# Nanobody design against a transposase IS200-like domain protein

The site on this transposase IS200-like domain-containing protein from Pseudomonadota mixes nonpolar side chains with acidic and basic ones, many of them on helices. A binder has to cover the nonpolar surface without cutting charged groups off from both water and a partner. The structures and outcomes described here all come from computation, and none has been checked by experiment.

Target sequence: MQYRRSLVAGGTYFFTLVTHGRAPWFAHAPWVDALGEAMRHVRQTHPFETLAIAVMPDHLHCLWRLPEGDADYATRWMLIKQTVTRCIRAQHPGAKVWQDRFWEHTIRNDNDYAVHCNYIHFNPVKHGLVAQASDWQHSSFARFVAEGIYDTAWGVSAMPRMPIVSPGE

Starting nanobody: QVQLVESGGGVVQPGRSLRLSCAASGFTFSDYDMGWYRQAPGKQRELVAYISSDGSITRYADSVKGRFTISRDNSKNTMYLQMNSLKPEDTAVYYCARIDHDDIPKLYWGQGTQVTVSS

Structure prediction before any mutation:
């Protein structure tokens, strides 16, 4: 996995986080719920906006917008990862939940944003988890349909445009 | 604590109309986008209609466009689905859904109301 980190303040960032050993923790709804709760909790003290997300059994992709003057996504992920790890360890003592590093990419422009949204929402189809994006429950796809960005059949008849660089999964 | 209660289903002849209602409680109704889903026997649940929290944006599945109208009354914590020109293929259990605004969005469902269109 190639590691990249950006410190551009107040920007929009794409992330890939992977579980330790590709353990499928997030195949289980309670651990997806724990992840969402951790994100909600951390956001109260370290604000961020989740613009798009998809959670696969062994990894996640998301887009964040951080406040102007704040580029500290590393602290946010550290706190989120710690909280999720504590929740899992309550039932699985000694578990190592996360890979040590995560992939990040600073979004450069509207096209870069659009192709990363496409990658996020198509990722469950790419991994063979579902036949179409509308079938994956742990993503922002339904919100993008509701907002008129996608239709329900998006990505079914044609491969969506994707980032040229593979985003660290 | 989130409660969504659908009503207004029934058995009707093709070409007739029905109006479904969804009574919401346990949350601030006006803060949330809402939707109607349906599930026909042996099929997956599908989005039928969507309405934004303030009612300014609506969307419909192609199969119901022009025949169904979603609306909401935030003062009554109620969402509606007016279903005109009903067809046998509209036969399904219809579900009211609240669309969550969390980082990992999820849907909250009601118990559903049966709509049966038959001659």
């Amino acid at each position: 996995m190639q590691y990249r980190r950006s410190l551009v303040a107040g920007g929009t960032y794409f992330f890939t986080l992977v579980t330790h050993g590709r353990a499928p923790w997030f195949a289980h709804a309670p651990w997806v719920d724990a992840l969402g709760e951790a994100m909600r909790h951390v956001r109260q003290t370290h604000p961020f906006e989740t613009l798009a997300i998809a959670v696969m059994p062994d990894h996640l992709h998301c887009l964040w917008r951080l406040p102007e003057g704040d580029a500290d996504y590393a602290t946010r992920w550290m706190l989120i990862k710690q909280t999720v790890t504590r929740c899992i360890r309550a039932q699985h003592p000694g578990a190592k939940v996360w890979q040590d590093r995560f992939w990040e990419h600073t979004i450069r422009n509207d096209n870069d944003y659009a192709v990363h949204c496409n990658y996020i929402h198509f990722n469950p189809v790419k991994h063979g988890l579902v036949a179409q994006a509308s079938d994956w429950q742990h993503s922002s796809f339904a919100r993008f349909v509701a907002e008129g960005i996608y239709d329900t059949a998006w990505g079914v008849s044609a491969m969506p445009r994707m980032p040229i660089v593979s985003p660290g999964e | 604590q989130v409660q969504l209660v659908e009503s207004g289903g029934g058995v009707v002849q093709p070409g007739r109309s029905l109006r479904l209602s969804c009574a919401a409680s346990g949350f601030t109704f006006s803060d949330y986008d809402m939707g109607w889903y349906r599930q026909a026997p042996g099929k997956q649940r599908e989005l039928v209609a969507y309405i934004s929290s303030d009612g300014s944006i609506t969307r419909y599945a192609d199969s119901v466009k022009g025949r169904f109208t979603i609306s909401r009354d935030n003062s009554k914590n109620t969402m509606y689905l007016q279903m005109n020109s009903l067809k046998p293929e509209d036969t399904a259990v219809y579900y009211c859904a609240r669309i969550d605004h969390d980082d990992i969005p999820k849907l909250y469902w009601g118990q559903g109301t049966q709509v049966t269109v038959s001659s």

Numbering is sequential along each chain and follows no antibody scheme. At the start, the binder's CDR3 sets Ile104 against target Val32, Leu35, Gly36, Met39 and Val55, and Pro105 against target Ser139 and Ser140. Binder Asp102, Asp103 and Lys106 form salt bridges with target Arg40, Arg43 and Asp33, respectively, while CDR2 meets target Ala146. Each step mutates the baseline, meaning the best design so far, and is compared with it.

## CDR3 and the face opposite target Ala146

Step 1. With S53D+D103P in place, the target is predicted to be engaged far worse than by the starting design. Binder Ser53 has no stable contact, whereas Asp103 pairs with target Arg43, hydrogen-bonds to Thr50 and lies against Met39. Proline cannot make those polar bonds, but the variant has no reliable pose, so the cause stays open. The baseline is unchanged.

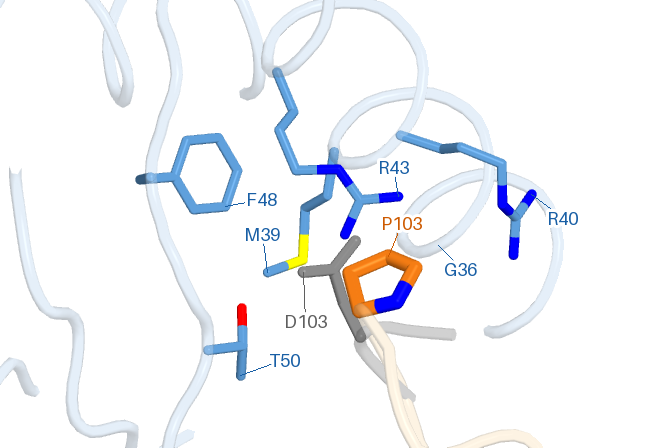
D103P, with the old side chain in gray, the new one in orange, and target residues including Met39, Arg43 and Thr50 in blue. These views use one predicted model apiece and draw its polar contacts as dashes; the text counts only contacts that most of the models share.

Step 2. With D33I+I99V introduced, predicted affinity rises. Neither original residue contacts the target steadily, but binder Ile33 now rests on target Arg143 and Ala146, and Val99 on Ala142. Binder Tyr50 also gains target Ala142 and Val145, and the Tyr60 backbone hydrogen-bonds to target Thr152. Nonpolar side chains plausibly suit the alanine methyl groups of this helix. The pair shares the credit and enters the baseline.

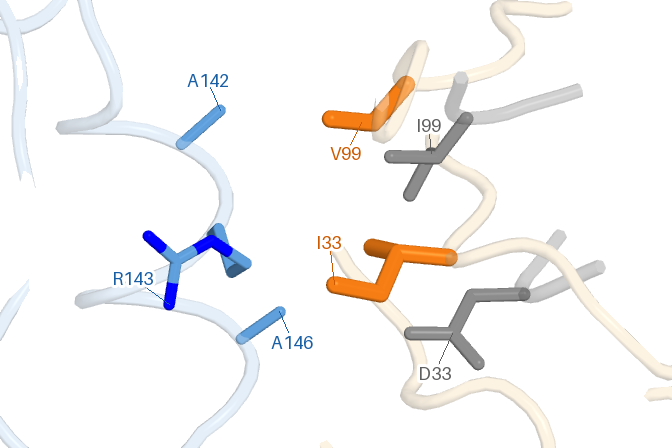
D33I+I99V beside target Ala142, Arg143 and Ala146.

Step 3. M34E+D103P appears to impair modelled binding. Binder position 34 stays out of contact. Pro103 lies against target Gly36, Met39 and Arg40 but gives up the aspartate's bonds to Arg43 and Thr50, and binder Asp102 loses its salt bridge to target Arg40. New packing by binder His101 and Pro105 does not seem to compensate, and the pair is dropped.

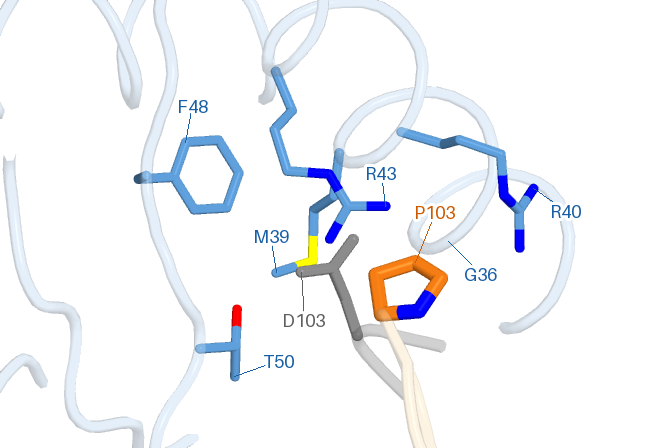
D103P among target Gly36, Met39, Arg40 and Arg43.

Step 4. With I33S+I57L in place, the target is expected to be held less well than by the baseline. Binder Leu57 settles on target Ala146, which isoleucine only grazes, but Ser33 loses contact with Arg143 and Ala146. A short polar side chain probably covers that helix poorly, although the two mutations are not separated. Neither is kept.

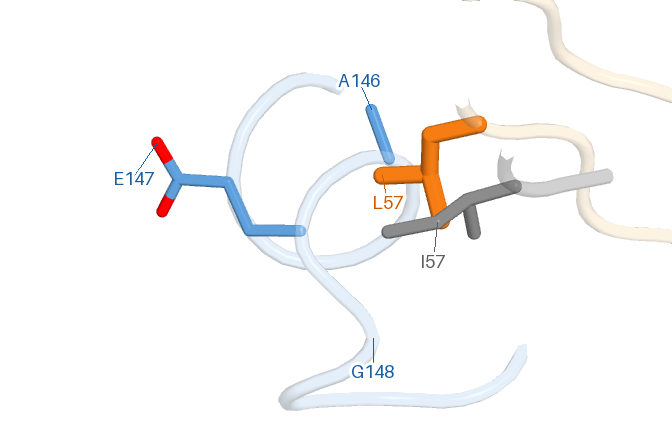
I57L beside target Ala146, Glu147 and Gly148.

Step 5. With D103S+I104R introduced, computed affinity falls sharply. The binder loses both the charge that pairs with target Arg43 and the isoleucine lying among Val32, Leu35, Met39 and Val55. Arginine would likely be costly to bury there, but no dependable pose is available to show this. The baseline stands.

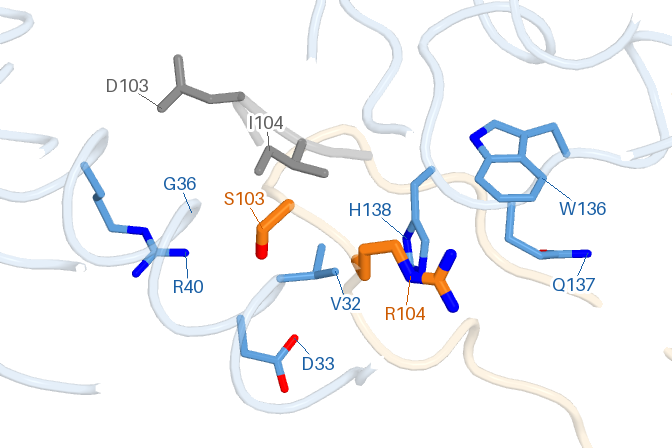
D103S+I104R laid onto the earlier pose, near target Val32, Asp33, Gly36 and His138.

## CDR2 and the start of CDR3

Step 6. S52G+R59K appears to leave predicted binding about the same. Binder Gly52 just brushes target Ala146, where serine has no lasting contact. Lys59 keeps the arginine's packing against target Val145, reaches Gly148 and forms a salt bridge with Asp151. These extra contacts bring no clear benefit, and the pair is not carried forward.

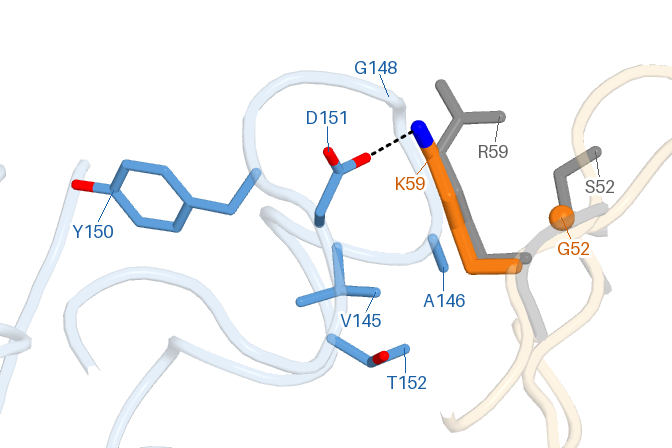
S52G+R59K near target Val145, Ala146, Gly148 and Asp151.

Step 7. With S52R+D103P in place, the modelled binder engages the target better than the baseline does. Unlike serine, binder Arg52 reaches target Glu147 and forms a salt bridge. Pro103 again trades polar bonds for packing against target Gly36 and Arg40. Binder His101 gains target Arg143, while Pro105 gains Ile53 and a backbone hydrogen bond to His138. Because D103P also occurs in two losing pairs, its value probably depends on the accompanying residues. Both mutations are kept.

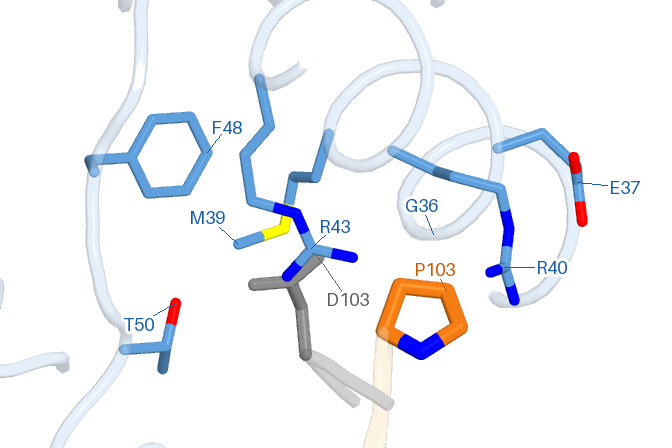
D103P with target Gly36, Glu37, Arg40 and Arg43.

Step 8. With S30D+H101L introduced, expected affinity rises. Binder position 30 has no steady contact before or after, and Leu101 lies against target Arg143 as histidine does. Leucine may better match the aliphatic stretch of that arginine, but the contacts alone do not explain the gain. This becomes the baseline.

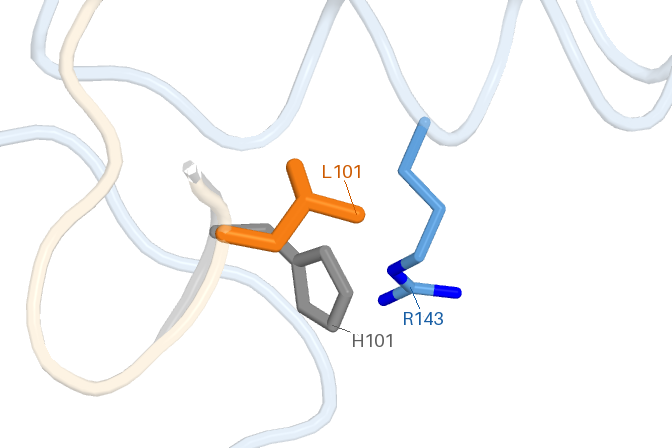
H101L beside target Arg143.

## CDR3 and the surface around target Ser139 and Ala142

Step 9. D102Y+P105Q appears to impair computed binding severely. Binder Asp102, by now paired with target Arg43, gives way to a tyrosine that touches Arg43, Thr50 and Arg143 but carries no charge. Gln105 exchanges the proline's packing against target Ile53, His138, Ser139 and Ser140 for Gln137, Ala142 and a backbone bond to Ser139. The new contacts may be a poor substitute for an ion pair and a rigid ring. Both mutations are discarded.

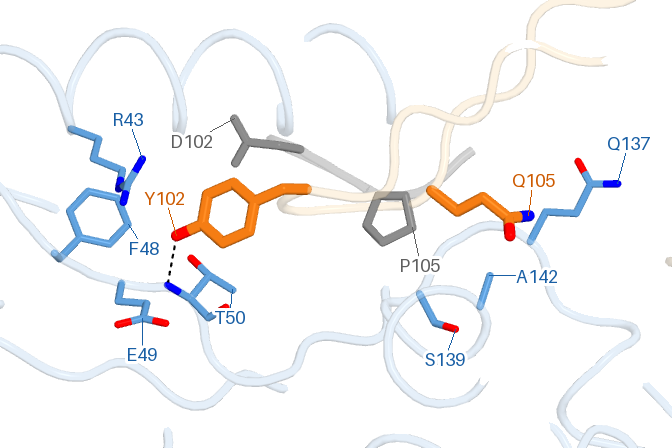
D102Y+P105Q near target Arg43, Thr50, Gln137 and Ser139.

Step 10. With Y50F+P105A in place, predicted engagement is far weaker than the baseline's. Binder Phe50 keeps the tyrosine's contacts with target Ala142 and Val145. Ala105 retains target Ser139 and Ser140 but loses Ile53 and His138. Nearby, binder Ile104 leaves target Met39, and Leu107 loses its backbone bond to Gln137. This suggests that proline positions the loop, though the missing tyrosine hydroxyl could also matter. The baseline stays.

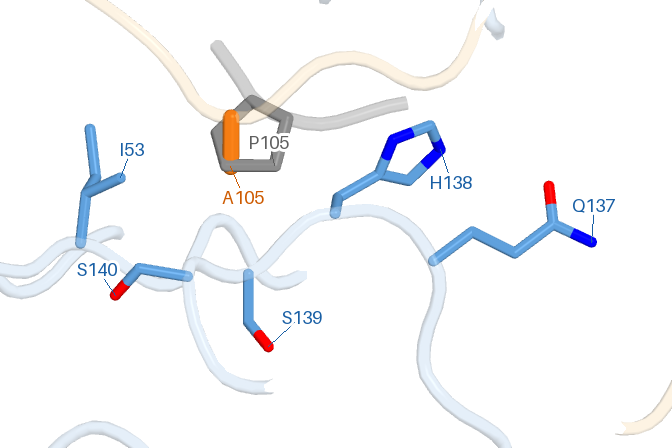
P105A with target Ile53, His138, Ser139 and Ser140.

Step 11. With R52K+V99Y introduced, modelled affinity drops steeply. In the current baseline, binder Arg52 only grazes target Ala146, and lysine does the same. Tyr99 meets target Ala142 as valine does. The contacts leave the loss unexplained, although an aromatic ring may be too bulky at position 99. Neither mutation is retained.

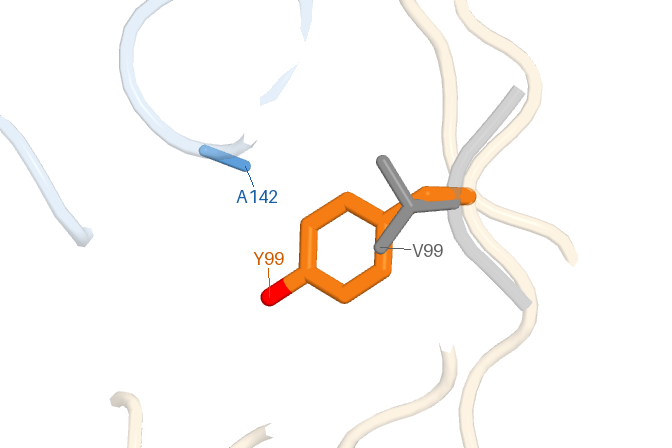
V99Y beside target Ala142.

## The interface rim and the contacts flanking CDR3

Step 12. M34E+S53D appears to improve predicted binding. Neither binder position contacts the target steadily before or after, so the effect is presumably indirect. Binder Ile33 gains target Ala142 and framework Tyr37 hydrogen-bonds to the backbone of target Ser134, while bonds to target Thr152 and Gln137 disappear. Each mutation also belongs to an earlier losing pair, which again suggests that context matters. Both join the baseline.

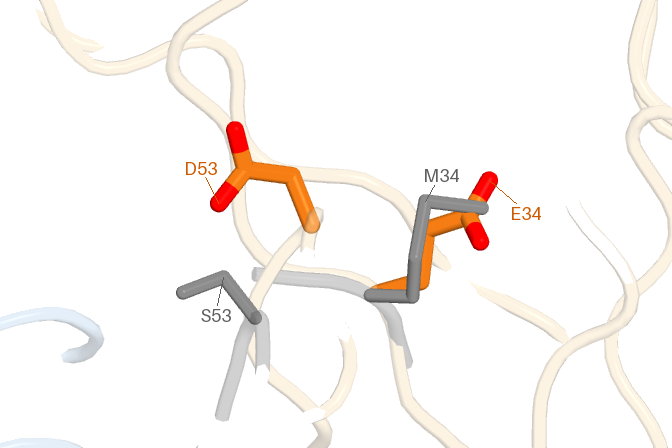
M34E+S53D, with no target residue close enough to draw.

Step 13. With P105T+K106L in place, the target is expected to be engaged far less well. The binder gives up the proline ring against target Ile53, Ser139 and Ser140, along with the lysine's salt bridge to target Asp33. Either loss could matter, and the variant cannot be placed with confidence. The baseline is unchanged.

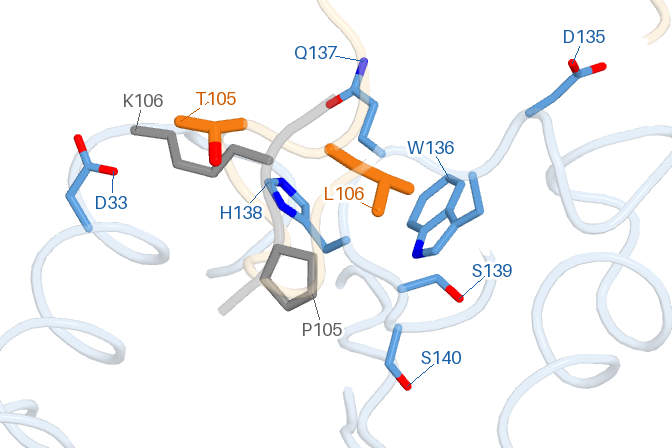
P105T+K106L laid onto the earlier pose, near target Asp33, His138 and Ser139.

Step 14. With I57K+K106R introduced, computed affinity rises. Binder Lys57 only skims target Ala146 and Glu147, whereas isoleucine rests on Ala146. Arg106 preserves the salt bridge to target Asp33 and adds packing against His138, perhaps because its broad guanidinium group can serve both. The two mutations are carried forward together.

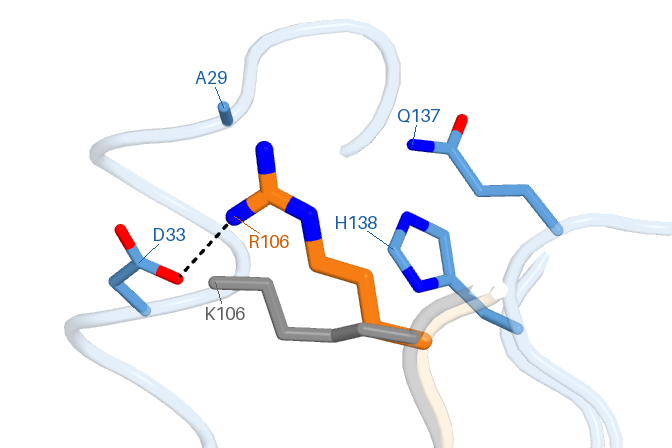
K106R with target Ala29, Asp33, Gln137 and His138.

Step 15. I33D+V99I appears to weaken modelled binding greatly. This reverses step 2, replacing binder Ile33, which covers target Ala142, Arg143 and Ala146, and Val99, which touches Ala142. No trustworthy pose results. A carboxylate facing the alanines is a plausible cause, as is crowding at position 99. The pair is dropped.

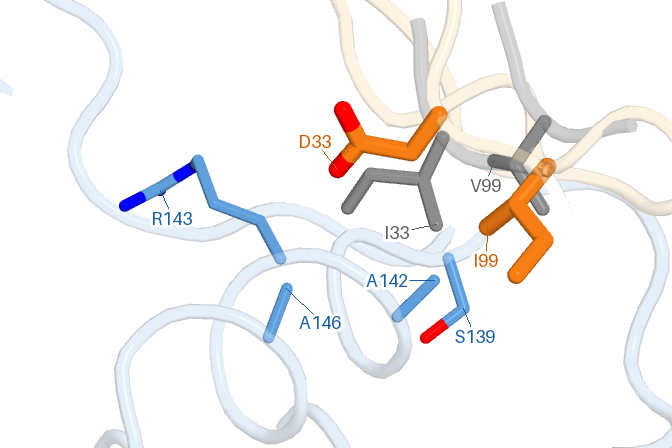
I33D+V99I laid onto the earlier pose, near target Ala142, Arg143 and Ala146.

## The whole interface

The best design is that of step 14, carrying S30D+D33I+M34E+S52R+S53D+I57K+I99V+H101L+D103P+K106R. It is predicted to bind far better than the start, with a confidently modelled interface.

Final sequence: QVQLVESGGGVVQPGRSLRLSCAASGFTFDDYIEGWYRQAPGKQRELVAYIRDDGSKTRYADSVKGRFTISRDNSKNTMYLQMNSLKPEDTAVYYCARVDLDPIPRLYWGQGTQVTVSS

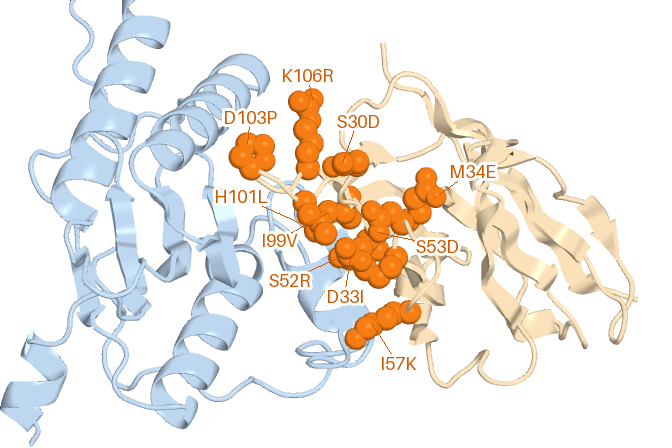
The final complex, with the target pale blue, the binder pale orange, and side chains that differ from the start as orange spheres.

The predictions favor nonpolar cover for two patches. On the first, binder Ile104 sits among target Val32, Leu35, Met39 and Val55, flanked by Pro103 on Gly36 and Arg40 and by Pro105 on Ile53, Ser139 and Ser140. On the second, binder Ile33, Tyr50, Val99 and Leu101 cover the target helix from Ala142 to Ala146.

Around these patches, the favored design matches charges, with binder Asp102 facing target Arg43, Arg106 facing target Asp33, and framework Arg45 facing target Asp135. Binder Tyr37, Arg59 and Leu107 add hydrogen bonds to the target's backbone.

The predictions disfavor binder variants that replace Pro105, put serine or aspartate at 33, arginine at 104 or a residue larger than valine at 99, or remove the charge at 102 or 106. Every mutation is tried with a partner, so each of these single-position preferences remains an inference.